A tryptophan on a helix, flanked by leucine, methionine and two glutamates, marked the centre of the site that a nanobody occupied on a DUF302 domain-containing protein from Bacillota. All structures and binding effects described here were predicted, not measured, and may be mistaken.

Target sequence: MKEDKAMLFVKKSECSVKTCAHFLKEVLKKRKIPIFAVYDHGENAKTVGMEMPETIVIVFGNPSIGTKLMLENAAIALELPLKIAIWEEDQHTYVATNRLLPLAERYGICEVEILQQMEKLVEELVWLTAMQKRSLC

Starting nanobody: QLQLVESGGGLVQAGGSLRLSCTASGSYDVIGWFRQGPGKEREFVAVIFVPSGSKYYVDSVKGRFTISRDNAKNTLYLQMNSLKSEDTAVYYCAAGRFSGEPGEWYWGKGTRVTVSS

Co-folded model of the target and the binder:
């Protein structure tokens, strides 16, 4: 059973992981959305003598929005800031994010509209990042 | 099945304006315009994301082209102002679903735009 499909939004891209990550960073920059961190898991694996396919996580968001959610339930901090993962698997690139609307019930969030707006944003970013064609990369 | 029909193409002088229309039947999450110039590959022009209403343009048309959608008529428009000879292309309406792959667009047949100097 594929229960976790309801928790993830995943799209395939024809571009490389590095190209997708660069494009996403540029889109976030143009939209003035702060980037808090970029995790290069491939490089991190090398620091312990291991190899893995390219895997990058971009952590981003607006602190004022995340603060409103954490004031309702501090435990939702485990789910924030927003994240998009980009990884290579079987010579394909995938762009993914967690679904956000299920968090309303899980954490007892009354401000459901905040999560709806955040989910619209991350779905749009994933689709836009993944829709790039190789000839446009 | 999602069907897209473009109209509004034609011959226009450089500096002129033209408005393209695309009547859509069916449901989609993203809809927009691509174009293919002579001897070139098809390129992205502009899209609207239906859930948020957000719009995205390729840099070369920003400030000159405006994408819009009439929800009641399920019709997409592209207002093209300050047209240049390099805007000459076949313009395609394209739609996608979040449940599908981003590279798997539903395409219209296209409408030809020719910009003369």
């Amino acid at each position: 059973m594929k229960e976790d499909k309801a928790m993830l939004f995943v799209k395939k891209s024809e571009c490389s992981v590095k190209t997708c990550a660069h494009f996403l960073k540029e889109v976030l920059k143009k939209r003035k959305i702060p980037i808090f961190a970029v995790y290069d898991h491939g490089e991190n694996a090398k620091t312990v003598g291991m190899e893995m396919p390219e895997t990058i996580v971009i952590v981003f968001g607006n602190p004022s929005i995340g603060t409103k959610l954490m004031l309702e339930n501090a435990a939702i901090a485990l789910e924030l800031p927003l994240k998009i993962a980009i990884w290579e698997e079987d010579q394909h690139t995938y762009v993914a994010t967690n679904r956000l609307l299920p968090l309303a019930e899980r954490y007892g969030i009354c401000e459901v509209e905040i999560l709806q707006q955040m989910e619209k944003l991350v779905e749009e970013l994933v689709w836009l990042t993944a829709m790039q064609k190789r000839s446009l990369c | 099945q999602l069907q897209l029909v473009e109209s509004g193409g034609g011959l226009v002088q450089a500096g002129g304006s033209l408005r393209l229309s695309c009547t859509a039947s069916g449901s989609y999450d993203v809809i927009g315009w691509f174009r293919q110039g002579p001897g070139k590959e098809r390129e992205f022009v502009a899209v609207i994301f239906v859930p948020s209403g957000s719009k995205y343009y390729v840099d070369s048309v920003k400030g000159r082209f405006t994408i819009s959608r009439d929800n009641a008529k399920n019709t997409l428009y592209l207002q093209m102002n300050s047209l240049k000879s390099e805007d000459t292309a076949v313009y395609y309406c394209a739609a996608g679903r979040f449940s599908g792959e981003p590279g798997e667009w539903y395409w219209g047949k296209g409408t030809r735009v020719t910009v003369s100097s």

Numbering runs sequentially along each chain, without an antibody scheme. Initially, target W127 was surrounded by binder V30 from CDR1, F49 from CDR2, and F98 and P102 from CDR3. Binder F44 and W105 lay against target M131, while binder S52 and S54 hydrogen-bonded to target E124.

The first candidate, P51→A + F98→Y, ranked far better than the start and became the current lead. In CDR2, A51 rested against target K120 as the proline had, and Y98 kept the phenylalanine's contacts with target F9, K11, E123 and W127. Removing proline may have relaxed the loop, but the unchanged contacts did not explain the gain or assign it to either substitution.

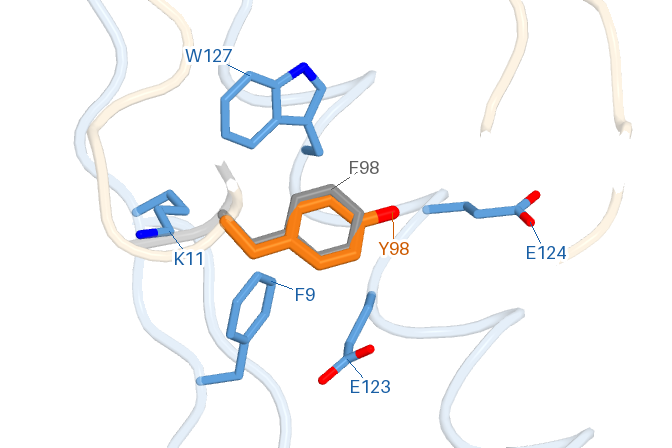
F98→Y, with the old side chain gray, the new one orange, and target F9, K11, E123, E124 and W127 blue. Each close-up shows one of several predicted models, with close polar atoms joined by dashes; the text counts only contacts that most of the models share.

F49→K + P102→Y greatly underperformed the current lead in silico. Binder F49 had covered target E124, W127 and L128, and P102 had fitted against target K11, W127, A130 and M131. No reliable pose emerged. Lysine might complement E124 but was probably a poor cover for its hydrophobic neighbours, although the two substitutions were not separated.

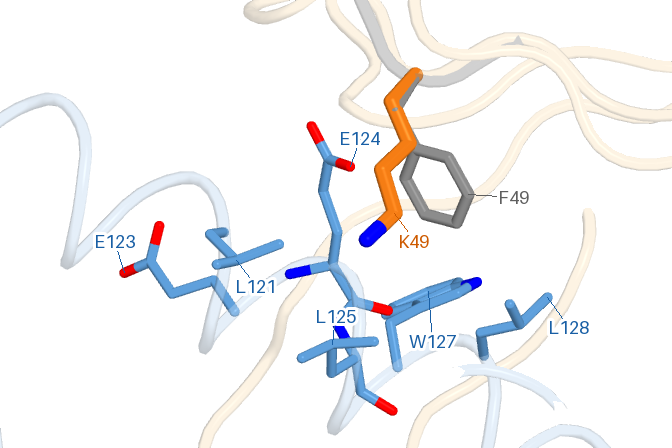
F49→K laid onto the earlier pose, near target E124, W127 and L128.

With G96→F + S99→Y, the nanobody was predicted to bind much more weakly. These small CDR3 residues had only grazed target W127 and K11, respectively, and the candidate could not be placed with confidence. Two added rings may have crowded the loop or altered its shape.

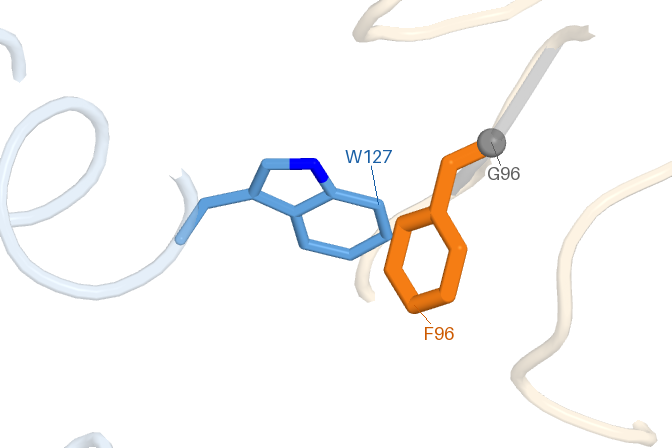
G96→F laid onto the earlier pose, beside target W127.

P102→W + W105→M made the modelled interaction far weaker. W102 reached target K12 but gave up the proline's contacts, while M105 retained target W127 and lost M131. Binder E101 also lost its hydrogen bond to the target K12 backbone. Thinner coverage of the hydrophobic helix face was a plausible cause.

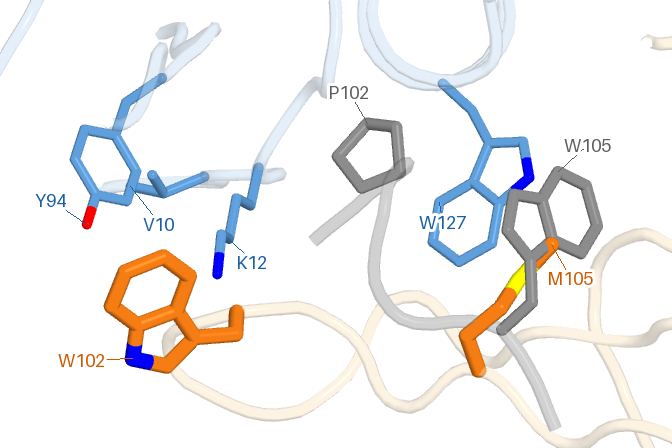
P102→W + W105→M with target V10, K12, Y94 and W127, the old binder laid onto the new pose.

E101→Q + P102→Y outperformed the current lead in silico, and both substitutions were carried forward. The pose shifted: Q101 exchanged the bond to target K12 for contact with the strand residues L8 and V10, including a main-chain hydrogen bond with V10, against which Y102 also settled. This strand pairing apparently outweighed the loss of the proline's packing, the binder S54 bond to target E124 and a salt bridge from binder D59 to target K30. Because Y102 was tolerated here, lysine became the likelier culprit in the earlier F49→K pair.

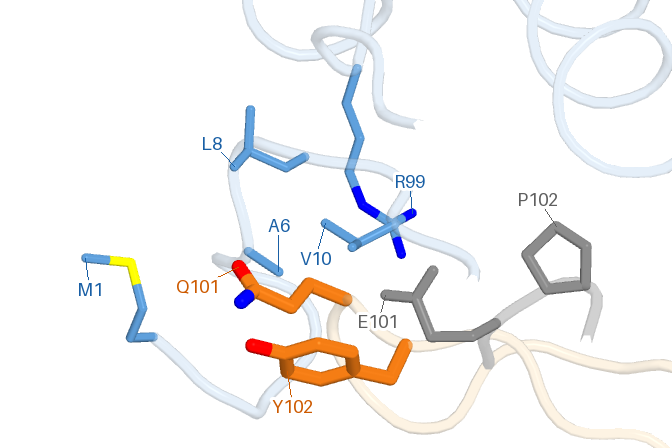
E101→Q + P102→Y with target A6, L8, V10 and R99, the old binder laid onto the new pose.

The reversion Y98→F ranked better and was kept in the current lead. Without its hydroxyl, the ring still met target F9, E123 and W127 and added E124, while its backbone bonded to target R99. Binder G103 gained a backbone hydrogen bond to target K11, and an unfavourable approach of binder D29 to target E123 disappeared, though so did a salt bridge to target K133. Phenylalanine seemed to seat better in this pose, hinting that A51 had supplied the first gain.

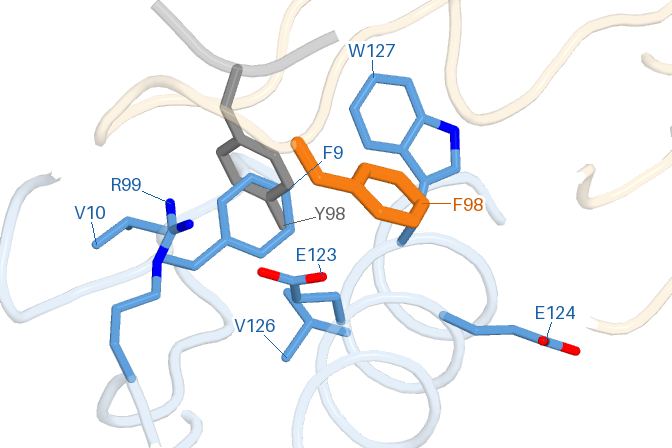
Y98→F among target F9, R99, E123, E124 and W127.

V30→F was predicted to bind far more weakly than the current lead. Valine had sat directly against target W127, and its replacement left no dependable pose. With several binder rings already gathered around that tryptophan, there was probably no room for another at this position.

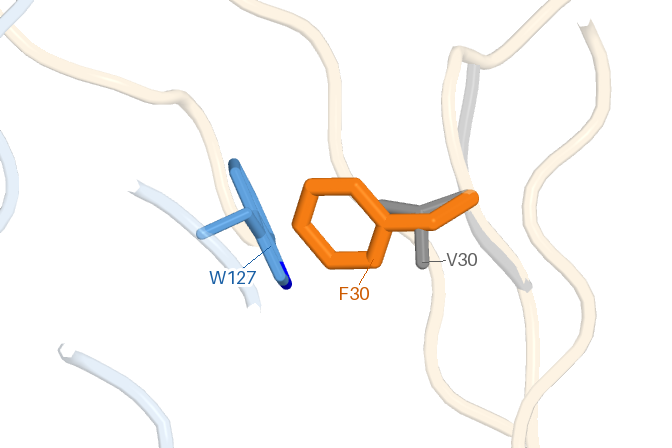
V30→F laid onto the earlier pose, next to target W127.

The candidate G96→Y + W105→M ranked far worse. Y96 did reach target F9 and W127, but M105 made no lasting contact where tryptophan had spanned target W127 and M131. Binder G103 also lost its backbone bonds to target V10 and K11. The new aromatic packing evidently could not repay these losses.

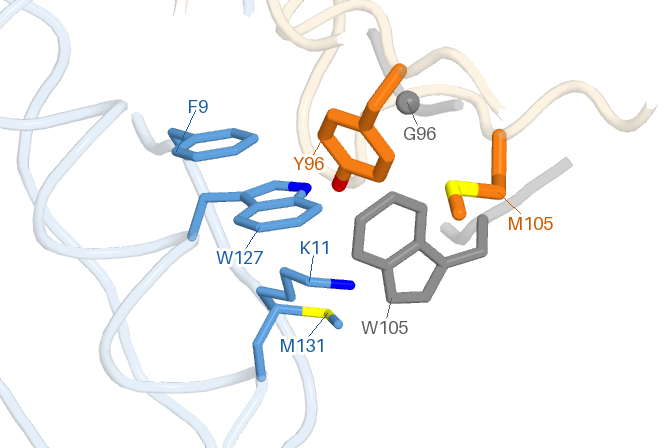
G96→Y + W105→M with target F9, K11, W127 and M131.

The modelled interaction became much weaker with S54→T + Q101→E. Threonine, like serine, merely brushed target R31 and E124. Q101, however, had touched target A6 and paired with the V10 backbone, whereas E101 only skimmed target K5 and K11, despite their opposite charge. Binder G100 also lost its bond to target R99. The contacts pointed to position 101, though neither substitution was tested alone.

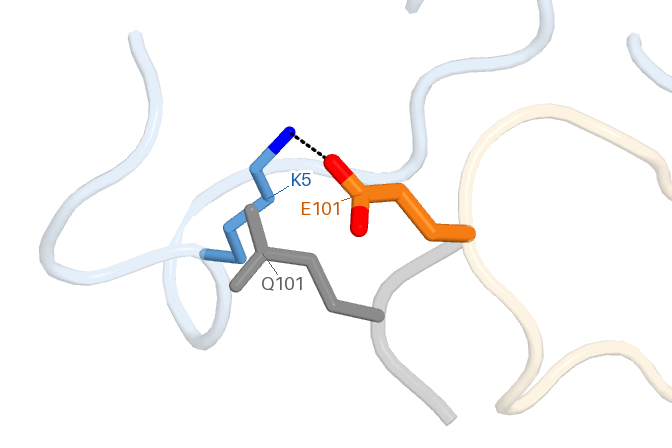
Q101→E near target K5, the old binder laid onto the new pose.

G103→I underperformed by a wide margin in silico. Glycine had hydrogen-bonded through its backbone to target V10 and K11, and the isoleucine candidate found no convincing pose. A branched side chain probably obstructed that close approach or disfavoured the backbone shape it required.

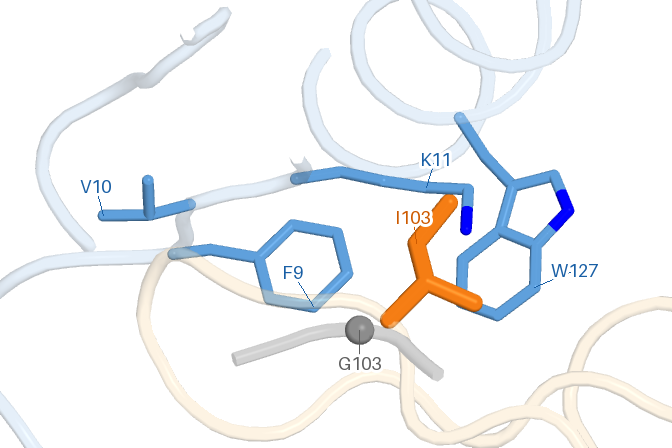
G103→I laid onto the earlier pose, with target F9, V10, K11 and W127.

For V30→Y + F49→H, predicted binding was far weaker. Both original residues had touched target W127, and the new complex could not be modelled reliably. Tyrosine repeated the bulk of V30→F, while histidine offered a smaller, more polar ring to target W127 and L128. Either could have been responsible.

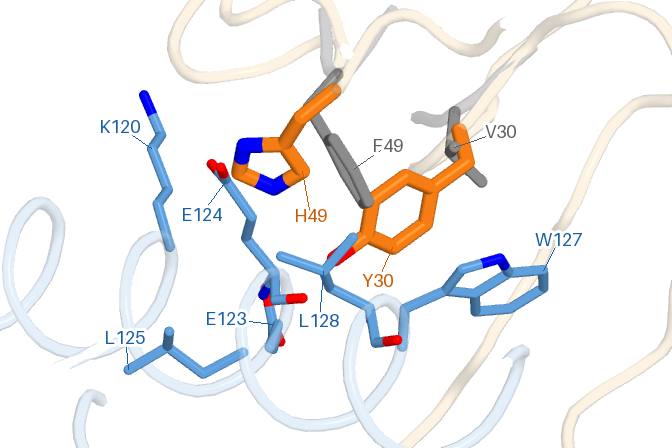
V30→Y + F49→H laid onto the earlier pose, near target E124, W127 and L128.

Y56→K + R97→T ranked far below the current lead. Binder Y56, at the edge of CDR2, had both hydrogen-bonded to target R31 and leaned on L128, whereas R97 had made only glancing contact with target F9 and W127. The pose became uncertain. Lysine would remove the ring and bring a positive charge near R31, although a role for R97 in shaping CDR3 remained possible.

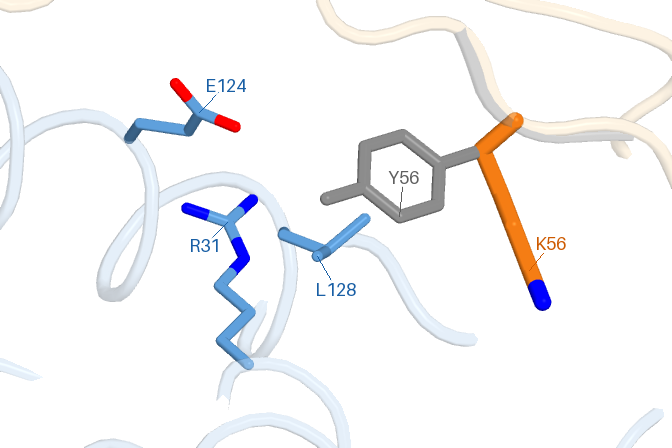
Y56→K laid onto the earlier pose, with target R31, E124 and L128.

R97→G + F98→N greatly weakened the modelled interaction. N98 retained none of the ring's packing and scarcely reached target K5, while G97 only grazed target W127. The nanobody shifted, and its Q101 and G103 no longer paired with target V10. Losing the aromatic anchor, perhaps compounded by glycine's flexibility, seemed to unseat the loop.

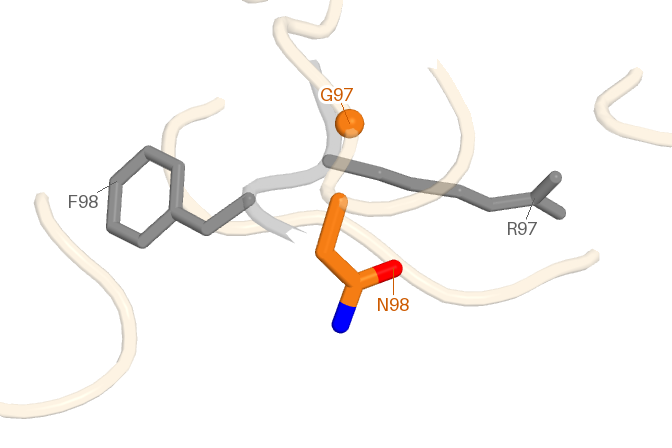
R97→G + F98→N, the old binder laid onto the new pose, with no target residue close enough to draw.

The candidate S54→R + G103→I was predicted to bind much more weakly. No trustworthy pose remained to preserve the glycine's bonds to target V10 and K11. Since G103→I alone had done similar damage, little could be concluded about arginine near target R31 and E124.

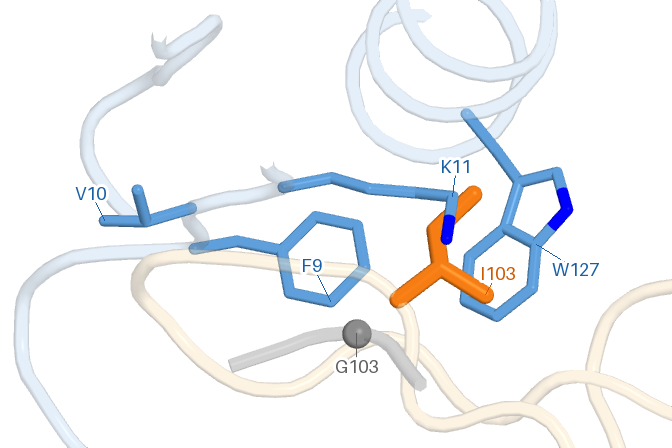
G103→I from this pair, laid onto the earlier pose beside target F9, V10, K11 and W127.

F98→V + W105→F heavily underperformed in silico. V98 kept only target W127 among the ring's former partners, although F105 still covered target W127 and M131 and added A130. The pose moved, breaking the bonds from binder G100 to target R99 and from Q101 to target V10. Hydrophobic character alone appeared insufficient without the size and shape of the original rings.

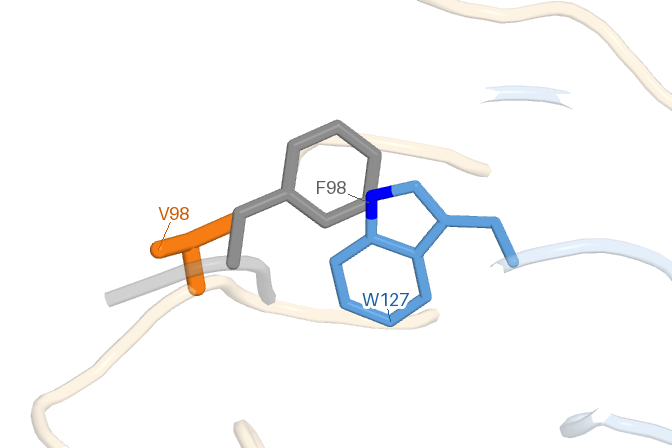
F98→V beside target W127, the old binder laid onto the new pose.

The best design overall was therefore the one reached with Y98→F. It differed from the start by P51→A + E101→Q + P102→Y, ranked far better, and had a confidently predicted interface.

Its sequence: QLQLVESGGGLVQAGGSLRLSCTASGSYDVIGWFRQGPGKEREFVAVIFVASGSKYYVDSVKGRFTISRDNAKNTLYLQMNSLKSEDTAVYYCAAGRFSGQYGEWYWGKGTRVTVSS

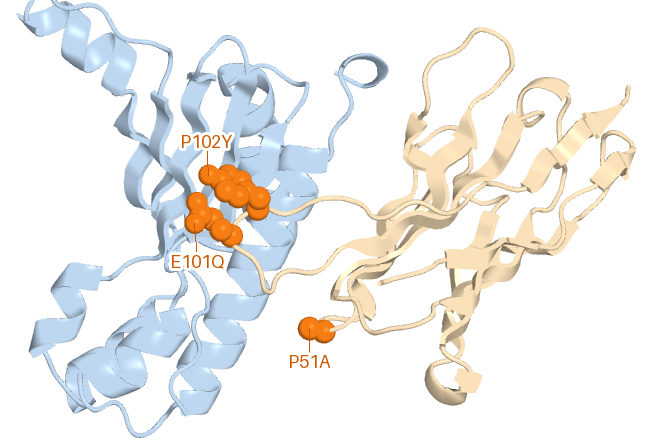
The whole final complex, with the target pale blue, the binder pale orange and the side chains that differ from the start as orange spheres.

The predictions favoured a binder that enclosed the target's helix face and paired with its neighbouring strand. Around target W127, that meant a compact valine at binder position 30, phenylalanines at 49 and 98, and tryptophan at 105, which joined F44 and V47 on target M131. At the rim, binder A51 met target K120, while S52 and Y56 supplied hydrogen bonds to target E124 and R31. Along target V10 and K11, the preferred arrangement was neutral Q101 together with Y102, followed by glycine at 103. The predictions disfavoured bulk at 30 or 103 and, in the final pose, a hydroxyl on ring 98. On the less certain evidence of paired substitutions, they also argued against a ring at 96, glutamate at 101, and smaller or charged replacements for the aromatics at 49, 56, 98 and 105.